Changing a nanobody against UPF0301 protein HK107_09735

The target was the UPF0301 protein HK107_09735 from Parvularcula.

Target sequence, possibly a single domain of the protein: MAQRTHPSIDLRSGLTGKMLVALPHLADTPFERSVCLICSHDEEHAFGVIVNKPMKGVSVAEMVQEMQIEATGEAVERPVQFGGPVDLQRGAVVHTLDYREEDTVIVTPEIGLTATKDALELICGKSTPPEKWLLIMGHAGWDGGQLEDEIKRNDWLSLDATASLVFGQTSKTWDQAMATLGVSDLGQFDGNESPMIRPN

Starting nanobody, numbered sequentially rather than by an antibody scheme: QVQLVESGGGLVQPGGRLRLSCAASGFTSPISAMQWYRQSPGTERELVAAIIYDIDKTDYGDSVKGRFTISRDNAKTTVYLEMNSLKPEDTATYYCSAFVDMQLYWGRGTQVTVSS

Predicted starting complex, target first:
Amino acid sequence: MAQRTHPSIDLRSGLTGKMLVALPHLADTPFERSVCLICSHDEEHAFGVIVNKPMKGVSVAEMVQEMQIEATGEAVERPVQFGGPVDLQRGAVVHTLDYREEDTVIVTPEIGLTATKDALELICGKSTPPEKWLLIMGHAGWDGGQLEDEIKRNDWLSLDATASLVFGQTSKTWDQAMATLGVSDLGQFDGNESPMIRPN
Amino acid sequence: QVQLVESGGGLVQPGGRLRLSCAASGFTSPISAMQWYRQSPGTERELVAAIIYDIDKTDYGDSVKGRFTISRDNAKTTVYLEMNSLKPEDTATYYCSAFVDMQLYWGRGTQVTVSS
């Protein structure tokens, strides 16, 4: 059965738990070659975080020090991820759901997002951290209809989020997402044409 | 040498207005976003306004929505903050920030004091 990644899919709701894969139209923006996890999406807003762009010059340990949190273990050298250009001082932890608290946003059955000090302390060694996690700073936001319009004009492709893509090696995430979609030639995304994904 | 230089701060009465400027220089990569943050003593730094250049989107902190406006020059090297209907609660050091090539840069800040 042919796999479709574009306008035959109803995009007006239900993009929570999808990933958006940046297409060449987004070159020279903060979103170039990004893969964005959509954490909530309703008629009025979409909220997402980029998962594959490490920030330069700041580690998790350095970021949380301003919040009076000491980092130990793997967090000391772990890079902070750029989640998007909005509110770059606001952090959140994207993580596996072996950890969960009341304020955790359930993004998929495997993936949660938590923006509490307790979650930051956890990943920094206060107790057993989630099996996999990212510290994300900043986010991407879309007003009602905006995300749908961006997809229609070939800014993004979408696919289901998986833990392997979200928590995988960031330098390979974009290529792996495109491979999962069956896309090998970016020339087919020039202009406003909708791409067709050939069946395997 | 990379620099962000804020100007336009000062003392103003409640209900007054100010215009802050931040000039960016020395960057070799295109600026992706510029932002204004503020901090009062004993508090955390908070977002005031942001402009994301390549998608032409603005965002504002809830406490300043409708009163403050962020804008930029056509060369994308200077960002402005128009502050209207100023309140004593707006008293803070205002910092300019630029996001360039996955790195965040900060200016030294400019003081705004709103006092009768």
């Amino acid at each position: 059965m042919a796999q479709r990644t574009h306008p035959s899919i109803d995009l007006r709701s239900g993009l929570t738990g999808k990933m958006l894969v940046a297409l060449p139209h987004l070159a020279d923006t903060p979103f170039e070659r990004s893969v964005c996890l959509i954490c909530s999406h309703d008629e009025e807003h979409a909220f997402g975080v980029i998962v594959n762009k490490p920030m330069k010059g700041v580690s998790v340990a350095e970021m949380v020090q301003e919040m009076q949190i000491e980092a130990t273990g793997e967090a000391v050298e772990r890079p902070v991820q750029f989640g998007g250009p909005v509110d770059l001082q606001r952090g959140a932890v994207v993580h596996t759901l072996d950890y969960r608290e009341e304020d955790t946003v359930i993004v998929t059955p495997e993936i949660g997002l938590t923006a509490t000090k307790d979650a930051l302390e956890l990943i920094c060694g206060k107790s057993t951290p989630p099996e996999k996690w990212l510290l994300i700073m900043g986010h991407a936001g879309w007003d009602g209809g905006q995300l749908e319009d961006e997809i229609k004009r070939n800014d993004w492709l979408s696919l289901d989020a998986t833990a392997s893509l979200v928590f995988g090696q960031t330098s390979k995430t974009w290529d792996q997402a495109m491979a999962t979609l069956g896309v090998s030639d970016l020339g087919q995304f020039d202009g406003n044409e909708s791409p067709m994904i050939r069946p395997n | 040498q990379v620099q962000l230089v804020e100007s336009g701060g000062g003392l103003v009465q409640p209900g007054g207005r100010l215009r802050l400027s931040c000039a960016a220089s020395g960057f070799t990569s295109p600026i992706s976003a510029m932002q204004w943050y503020r901090q009062s003593p004993g508090t955390e730094r908070e977002l005031v306004a942001a402009i994301i250049y390549d998608i032409d989107k603005t965002d504002y902190g809830d406490s300043v929505k409708g009163r403050f406006t962020i804008s930029r020059d056509n060369a994308k090297t200077t960002v402005y903050l128009e502050m209207n209907s100023l309140k004593p609660e707006d008293t803070a050091t205002y910092y300019c920030s630029a996001f360039v090539d996955m790195q965040l840069y900060w200016g030294r800040g400019t003081q705004v004091t709103v006092s009768s």

All structures and changes in binding described here were predicted by computer, and none was measured in an experiment.

The first trial made the substitution D101→E in CDR3, the third of the nanobody's three variable loops, and it scored below the starting design. Glutamate keeps the negative charge of aspartate but carries it one carbon farther from the backbone. Neither version could be placed on the target with confidence, so there were no dependable contacts to explain the drop. The starting design remained the template, meaning the best design so far and the one on which each new trial was built.

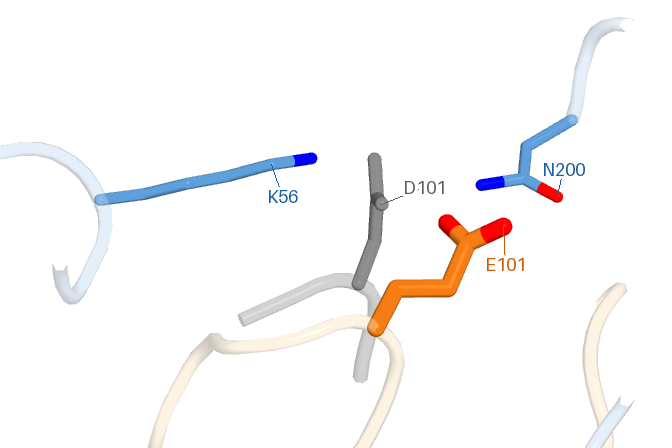
Binder substitution D101→E is shown with target K56 and N200, with the old side chain in gray, the new one in orange and the target's residues in blue. Only one of the repeated predictions is pictured each time, with dashes for its possible hydrogen bonds; the discussion ignores those that don't recur across predictions.

Trial 2 combined K57→T and D59→I in CDR2, a pair that was expected to hurt binding. It traded a positive and a negative side chain for two uncharged ones that branch close to the backbone. The binding geometry was uncertain both before and after, and because the substitutions came together, the loss could not be assigned to either. Both were dropped.

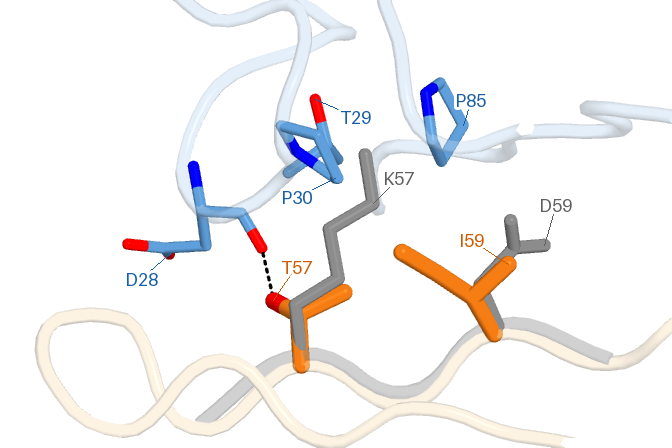
Binder substitutions K57→T and D59→I are shown with target D28, T29, P30 and P85, with the old binder laid onto the new pose.

In trial 3, F99→Y in CDR3 scored below the template. Tyrosine adds a hydroxyl to the tip of the phenylalanine ring, and such a group generally needs both room and a hydrogen-bond partner. With no trustworthy arrangement for either complex, it was not possible to tell whether that mattered here. The binder kept F99.

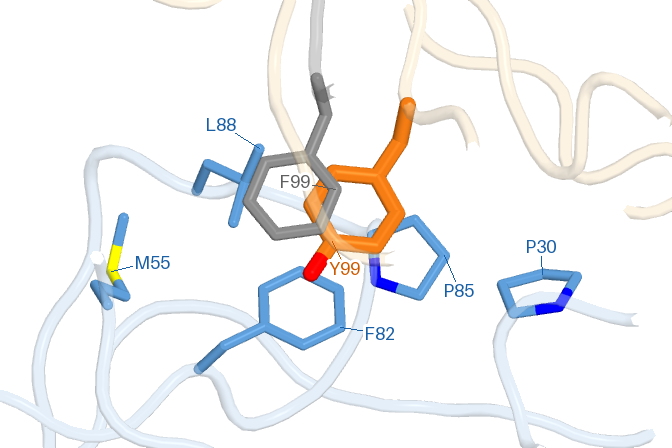
Binder substitution F99→Y is shown among target P30, M55, F82, P85 and L88.

Trial 4 introduced A33→L in CDR1 and scored about level with the template. Whereas the alanine version had no settled position on the target, the variant's longer leucine rested against target P85. A proline ring offers a small nonpolar surface that suits leucine, yet the contact brought no clear predicted benefit, and the substitution was not kept. A chemically sensible contact is not always enough to improve a design.

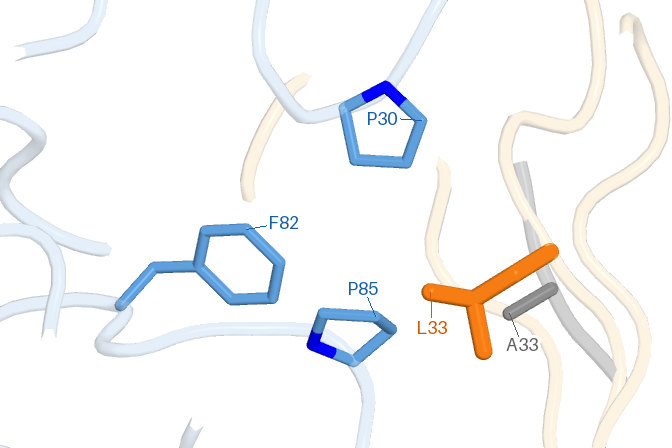
Binder substitution A33→L is shown with target P30, F82 and P85.

The neighboring substitution S32→G, in trial 5, was expected to hurt. Glycine removes the small polar side chain and gives the backbone more freedom, so it may have loosened CDR1. That was only an inference from general chemistry, since neither design docked reliably. The template stayed as it was.

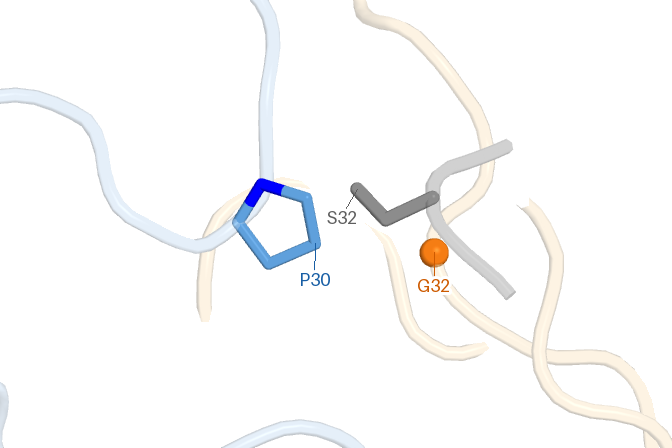
Binder substitution S32→G is shown beside target P30.

Trial 6 returned to CDR2 with D59→S, which scored below the template. Unlike trial 2, it changed this position alone, replacing the carboxylate with a smaller, neutral hydroxyl. Both trials had removed the negative charge, which hinted that an acidic residue was useful there, although neither provided a credible complex to show why. The aspartate was retained.

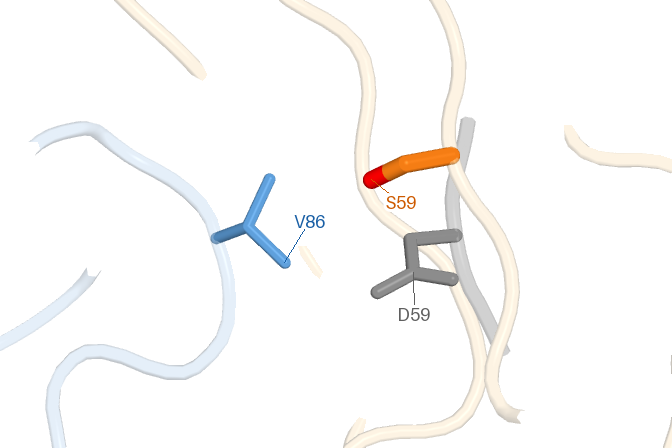
Binder substitution D59→S is shown beside target V86.

Trial 7 paired D101→E with L104→I in CDR3, and together they were expected to hurt. Isoleucine is the same size as leucine but branches nearer the backbone. Once more, the binder's placement was too doubtful for contacts to be interpreted. Since D101→E had already been unfavorable alone, the result said little about L104→I, and neither was carried forward.

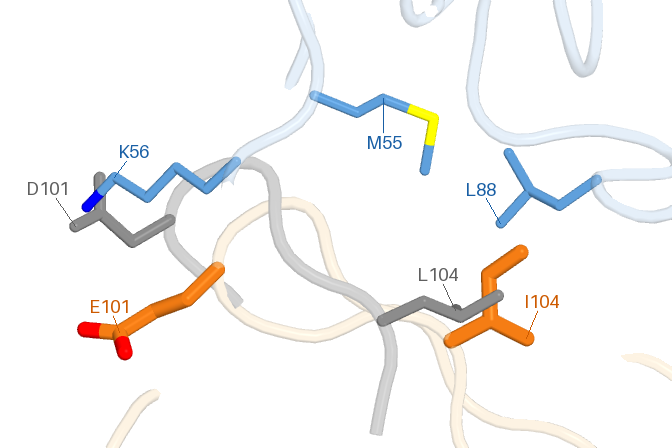
Binder substitutions D101→E and L104→I are shown with target M55, K56 and L88.

In trial 8, M102→Y in CDR3 scored above the template. With methionine the nanobody had lacked a convincing binding arrangement, and with tyrosine it had one. Binder Y102 formed a hydrogen bond to the backbone of target P30 and lay against target K53 and F82, while its own backbone hydrogen-bonded to that of target K56.

Methionine is flexible and has no hydrogen-bond donor in its side chain. Tyrosine offers a rigid ring, well suited to lying along a lysine's carbon chain or another aromatic ring, and a hydroxyl that can engage a backbone carbonyl. That combination plausibly anchored CDR3. The design carrying Y102 became the template.

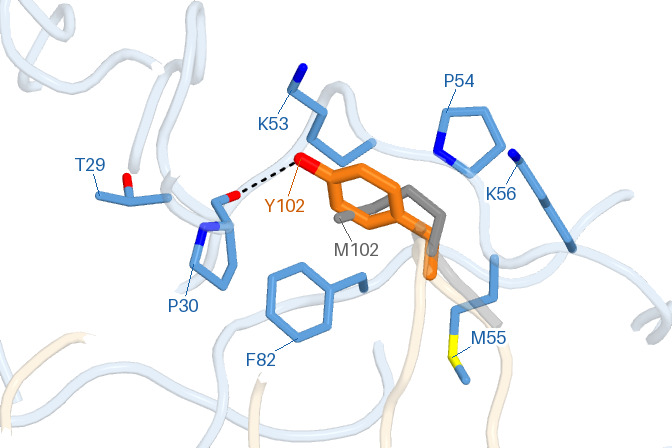
Binder substitution M102→Y is shown with target T29, P30, K53, P54, M55, K56 and F82.

Trial 9 made L104→N two residues along the same loop, and it was expected to hurt. In the template, binder L104 sat against target L88, an ordinary pairing of two hydrophobic side chains. With asparagine, the complex could no longer be predicted with confidence. Asparagine resembles leucine in shape, but its amide is costly to pull out of water, so the likely lesson was that this spot needed a nonpolar partner. L104 stayed.

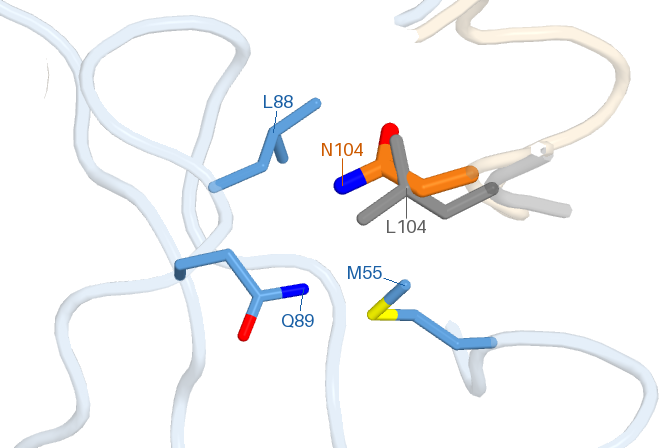
Binder substitution L104→N is shown with target M55, L88 and Q89, with the variant laid onto the earlier design's pose.

With D59→E in CDR2, trial 10 was expected to make little difference. The template's aspartate only grazed target V86, and the longer glutamate made fuller contact with it. Valine offers nothing to a carboxylate, which may be why the extra reach earned so little. The result fitted the idea that an acid was preferred at binder position 59, though the uncharged replacements had been tried on an earlier template. D59 was left in place.

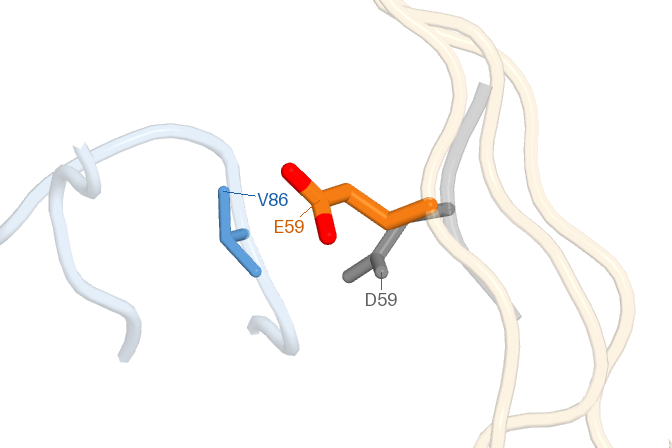
Binder substitution D59→E is shown next to target V86.

Trial 11 made D54→F in CDR2 and scored far above the template. The aspartate had touched only target P30, whereas the phenylalanine spread across target T29, P30, F31 and P85. Elsewhere, binder F99 gained a contact with target P30.

Prolines and a phenylalanine make a largely nonpolar patch, a poor setting for a charged group that prefers water. An aromatic ring can stack on the face of a proline and nestle against another aromatic ring. The large predicted gain therefore probably came from both removing a misplaced charge and covering that patch. F54 joined Y102 in the template.

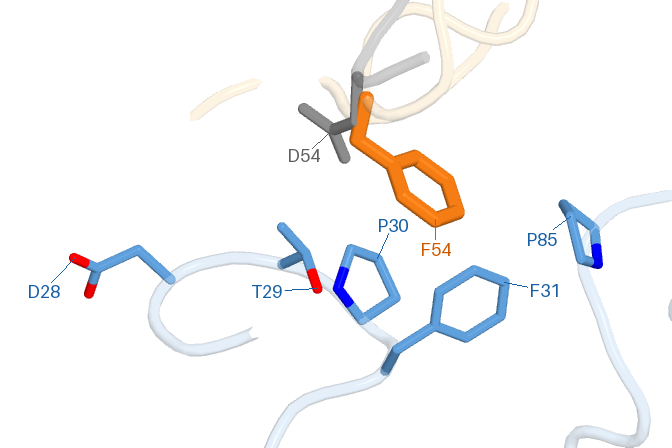
Binder substitution D54→F is shown with target D28, T29, P30, F31 and P85.

Trial 12 changed two adjacent CDR3 residues, D101→W and Y102→L, and was expected to hurt severely. In the template, binder D101 formed a salt bridge with target K56. Binder Y102 hydrogen-bonded to the backbones of target P30 and K56 and pressed against target P30, K53 and F82. The variant had no reliable placement at all.

Tryptophan cannot make a salt bridge, and leucine has neither tyrosine's ring nor its hydroxyl. Either loss, or the bulk of the tryptophan, could have been responsible. Hydrophobic side chains alone were apparently no replacement for these specific interactions, and both substitutions were discarded.

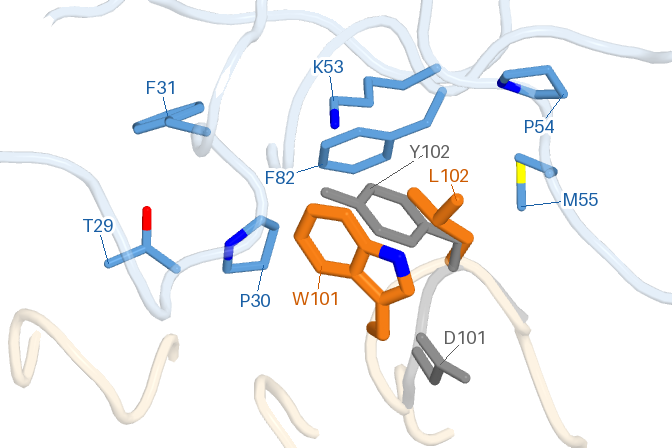
Binder substitutions D101→W and Y102→L are shown with target residues including P30, K53, M55 and F82, with the variant laid onto the earlier design's pose.

In trial 13, S32→D in CDR1 and Q103→R in CDR3 were together expected to help. Neither position changed partners: binder D32 lay against target P30 as the serine had, and binder R103 lay against target K56 as the glutamine had. The new interaction appeared in CDR2, where binder K57 formed a salt bridge with target D143.

The local contacts did not explain the gain, and placing arginine beside lysine is not an obvious improvement in charge. A small shift in how the nanobody sat might have allowed the salt bridge, but neither substitution could be credited separately. Both were carried into the new template.

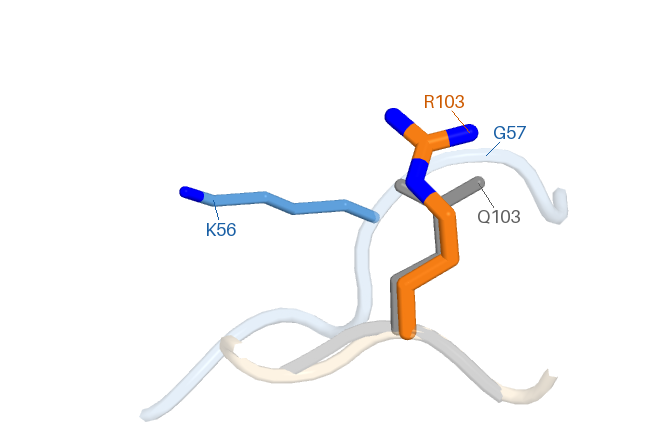
Binder substitution Q103→R is shown with target K56 and G57.

Trial 14 made I55→L in CDR2 and scored about the same as the template. Both isomers only brushed target F31 and P85, so moving the branch in the side chain probably had little to act on. The salt bridge between binder K57 and target D143 disappeared without an evident penalty, a reason to doubt that it alone explained the gain in trial 13. The template kept I55.

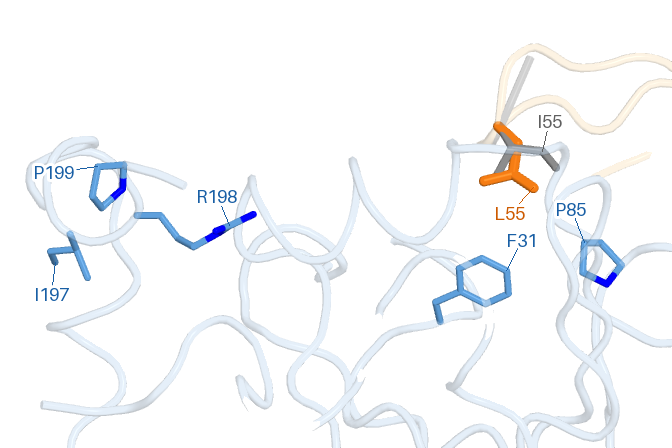
Binder substitution I55→L is shown with target F31, P85, I197, R198 and P199.

The CDR1 substitution A33→I, in trial 15, was expected neither to help nor to hurt appreciably. Alanine made no consistent contact with the target, while isoleucine reached target P85. This echoed the leucine in trial 4: on two different templates, a larger hydrophobic residue touched the same proline for no clear return. The contact may have been too minor to matter, or offset by the cost of fitting a bigger side chain. A33 remained.

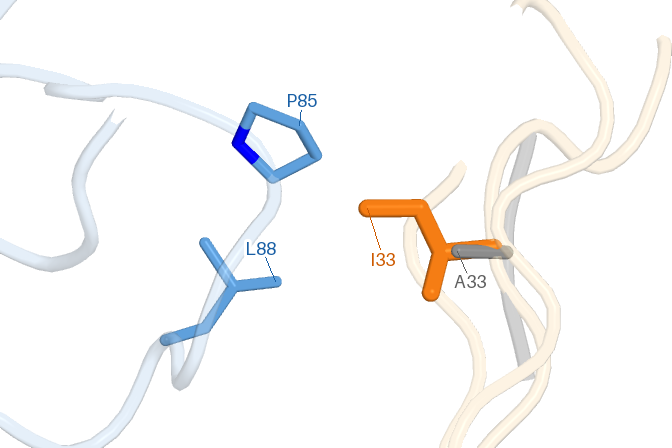
Binder substitution A33→I is shown with target P85 and L88.

Trial 16 combined I55→L with D56→E in CDR2 and scored roughly even with the template. Binder position 55 again only skimmed target F31 and P85, and neither acid at binder position 56 had a lasting partner on the target. As in trial 14, the bridge from binder K57 to target D143 was lost. Conservative changes seemed to matter little at this margin of the interface, and neither was adopted.

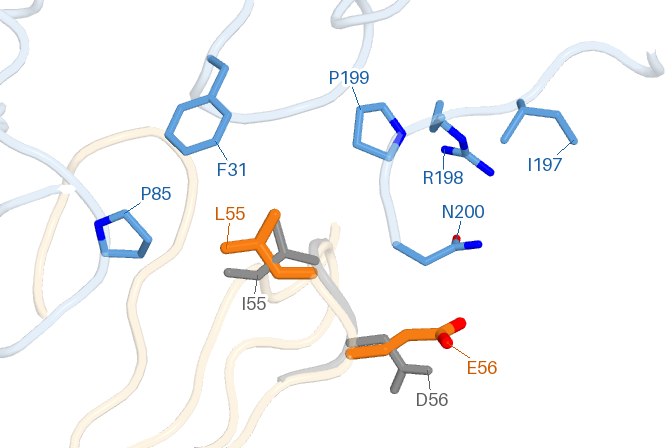
Binder substitutions I55→L and D56→E are shown with target F31, P85 and the stretch from I197 to N200.

The best design overall was the template from trial 13, which carried S32→D, D54→F, M102→Y and Q103→R. It scored far above the starting nanobody, and its interface was predicted with confidence.

Final sequence: QVQLVESGGGLVQPGGRLRLSCAASGFTSPIDAMQWYRQSPGTERELVAAIIYFIDKTDYGDSVKGRFTISRDNAKTTVYLEMNSLKPEDTATYYCSAFVDYRLYWGRGTQVTVSS

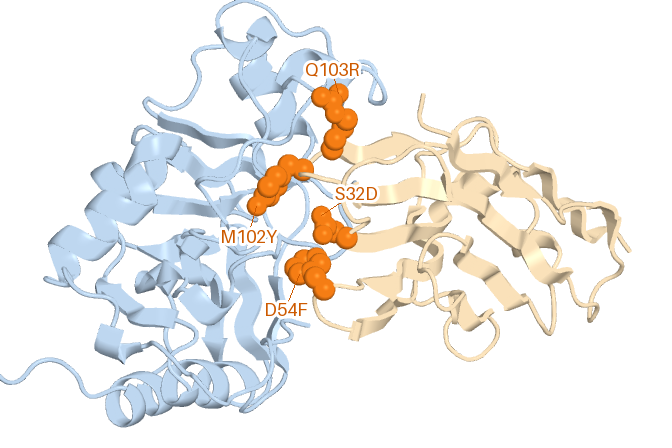
The whole final complex is shown with the target in pale blue, the binder in pale orange and the side chains that differ from the start as orange spheres.

On this site, made almost entirely of target loops, the predictions favored aromatic side chains around target P30, F31, F82 and P85. The clearest evidence came from phenylalanine at binder position 54, covering the nonpolar patch, and tyrosine at position 102, combining ring packing with a hydrogen bond to the target's backbone. Binder F99 extended this cluster over target P30, F82 and L88, while binder L104 supplied hydrophobic contact with target M55 and L88. Aspartate at binder position 101 paired with target K56. Binder D32 and R103 were favored as a pair, and the salt bridge from binder K57 appeared dispensable.

Other binder residues contributed contacts but were never varied, so their importance went untested. I52 met target P85. In the framework, Y37 hydrogen-bonded to target D87 and the backbone of target L88 and Q89, L47 lay against target D87, and W106 lay against target Q89.

The predictions argued against aspartate at binder position 54, asparagine at 104, and exchanging D101 and Y102 together for hydrophobic residues. On the starting design, where the geometry was uncertain, they also disfavored glycine at 32, tyrosine at 99, glutamate at 101 and loss of the acid at 59. Extra bulk at 33 and conservative changes at 55, 56 and 59 offered no clear gain. Above all, the predictions favored covering the target's prolines and phenylalanines with aromatic rings while preserving the polar contacts of CDR3.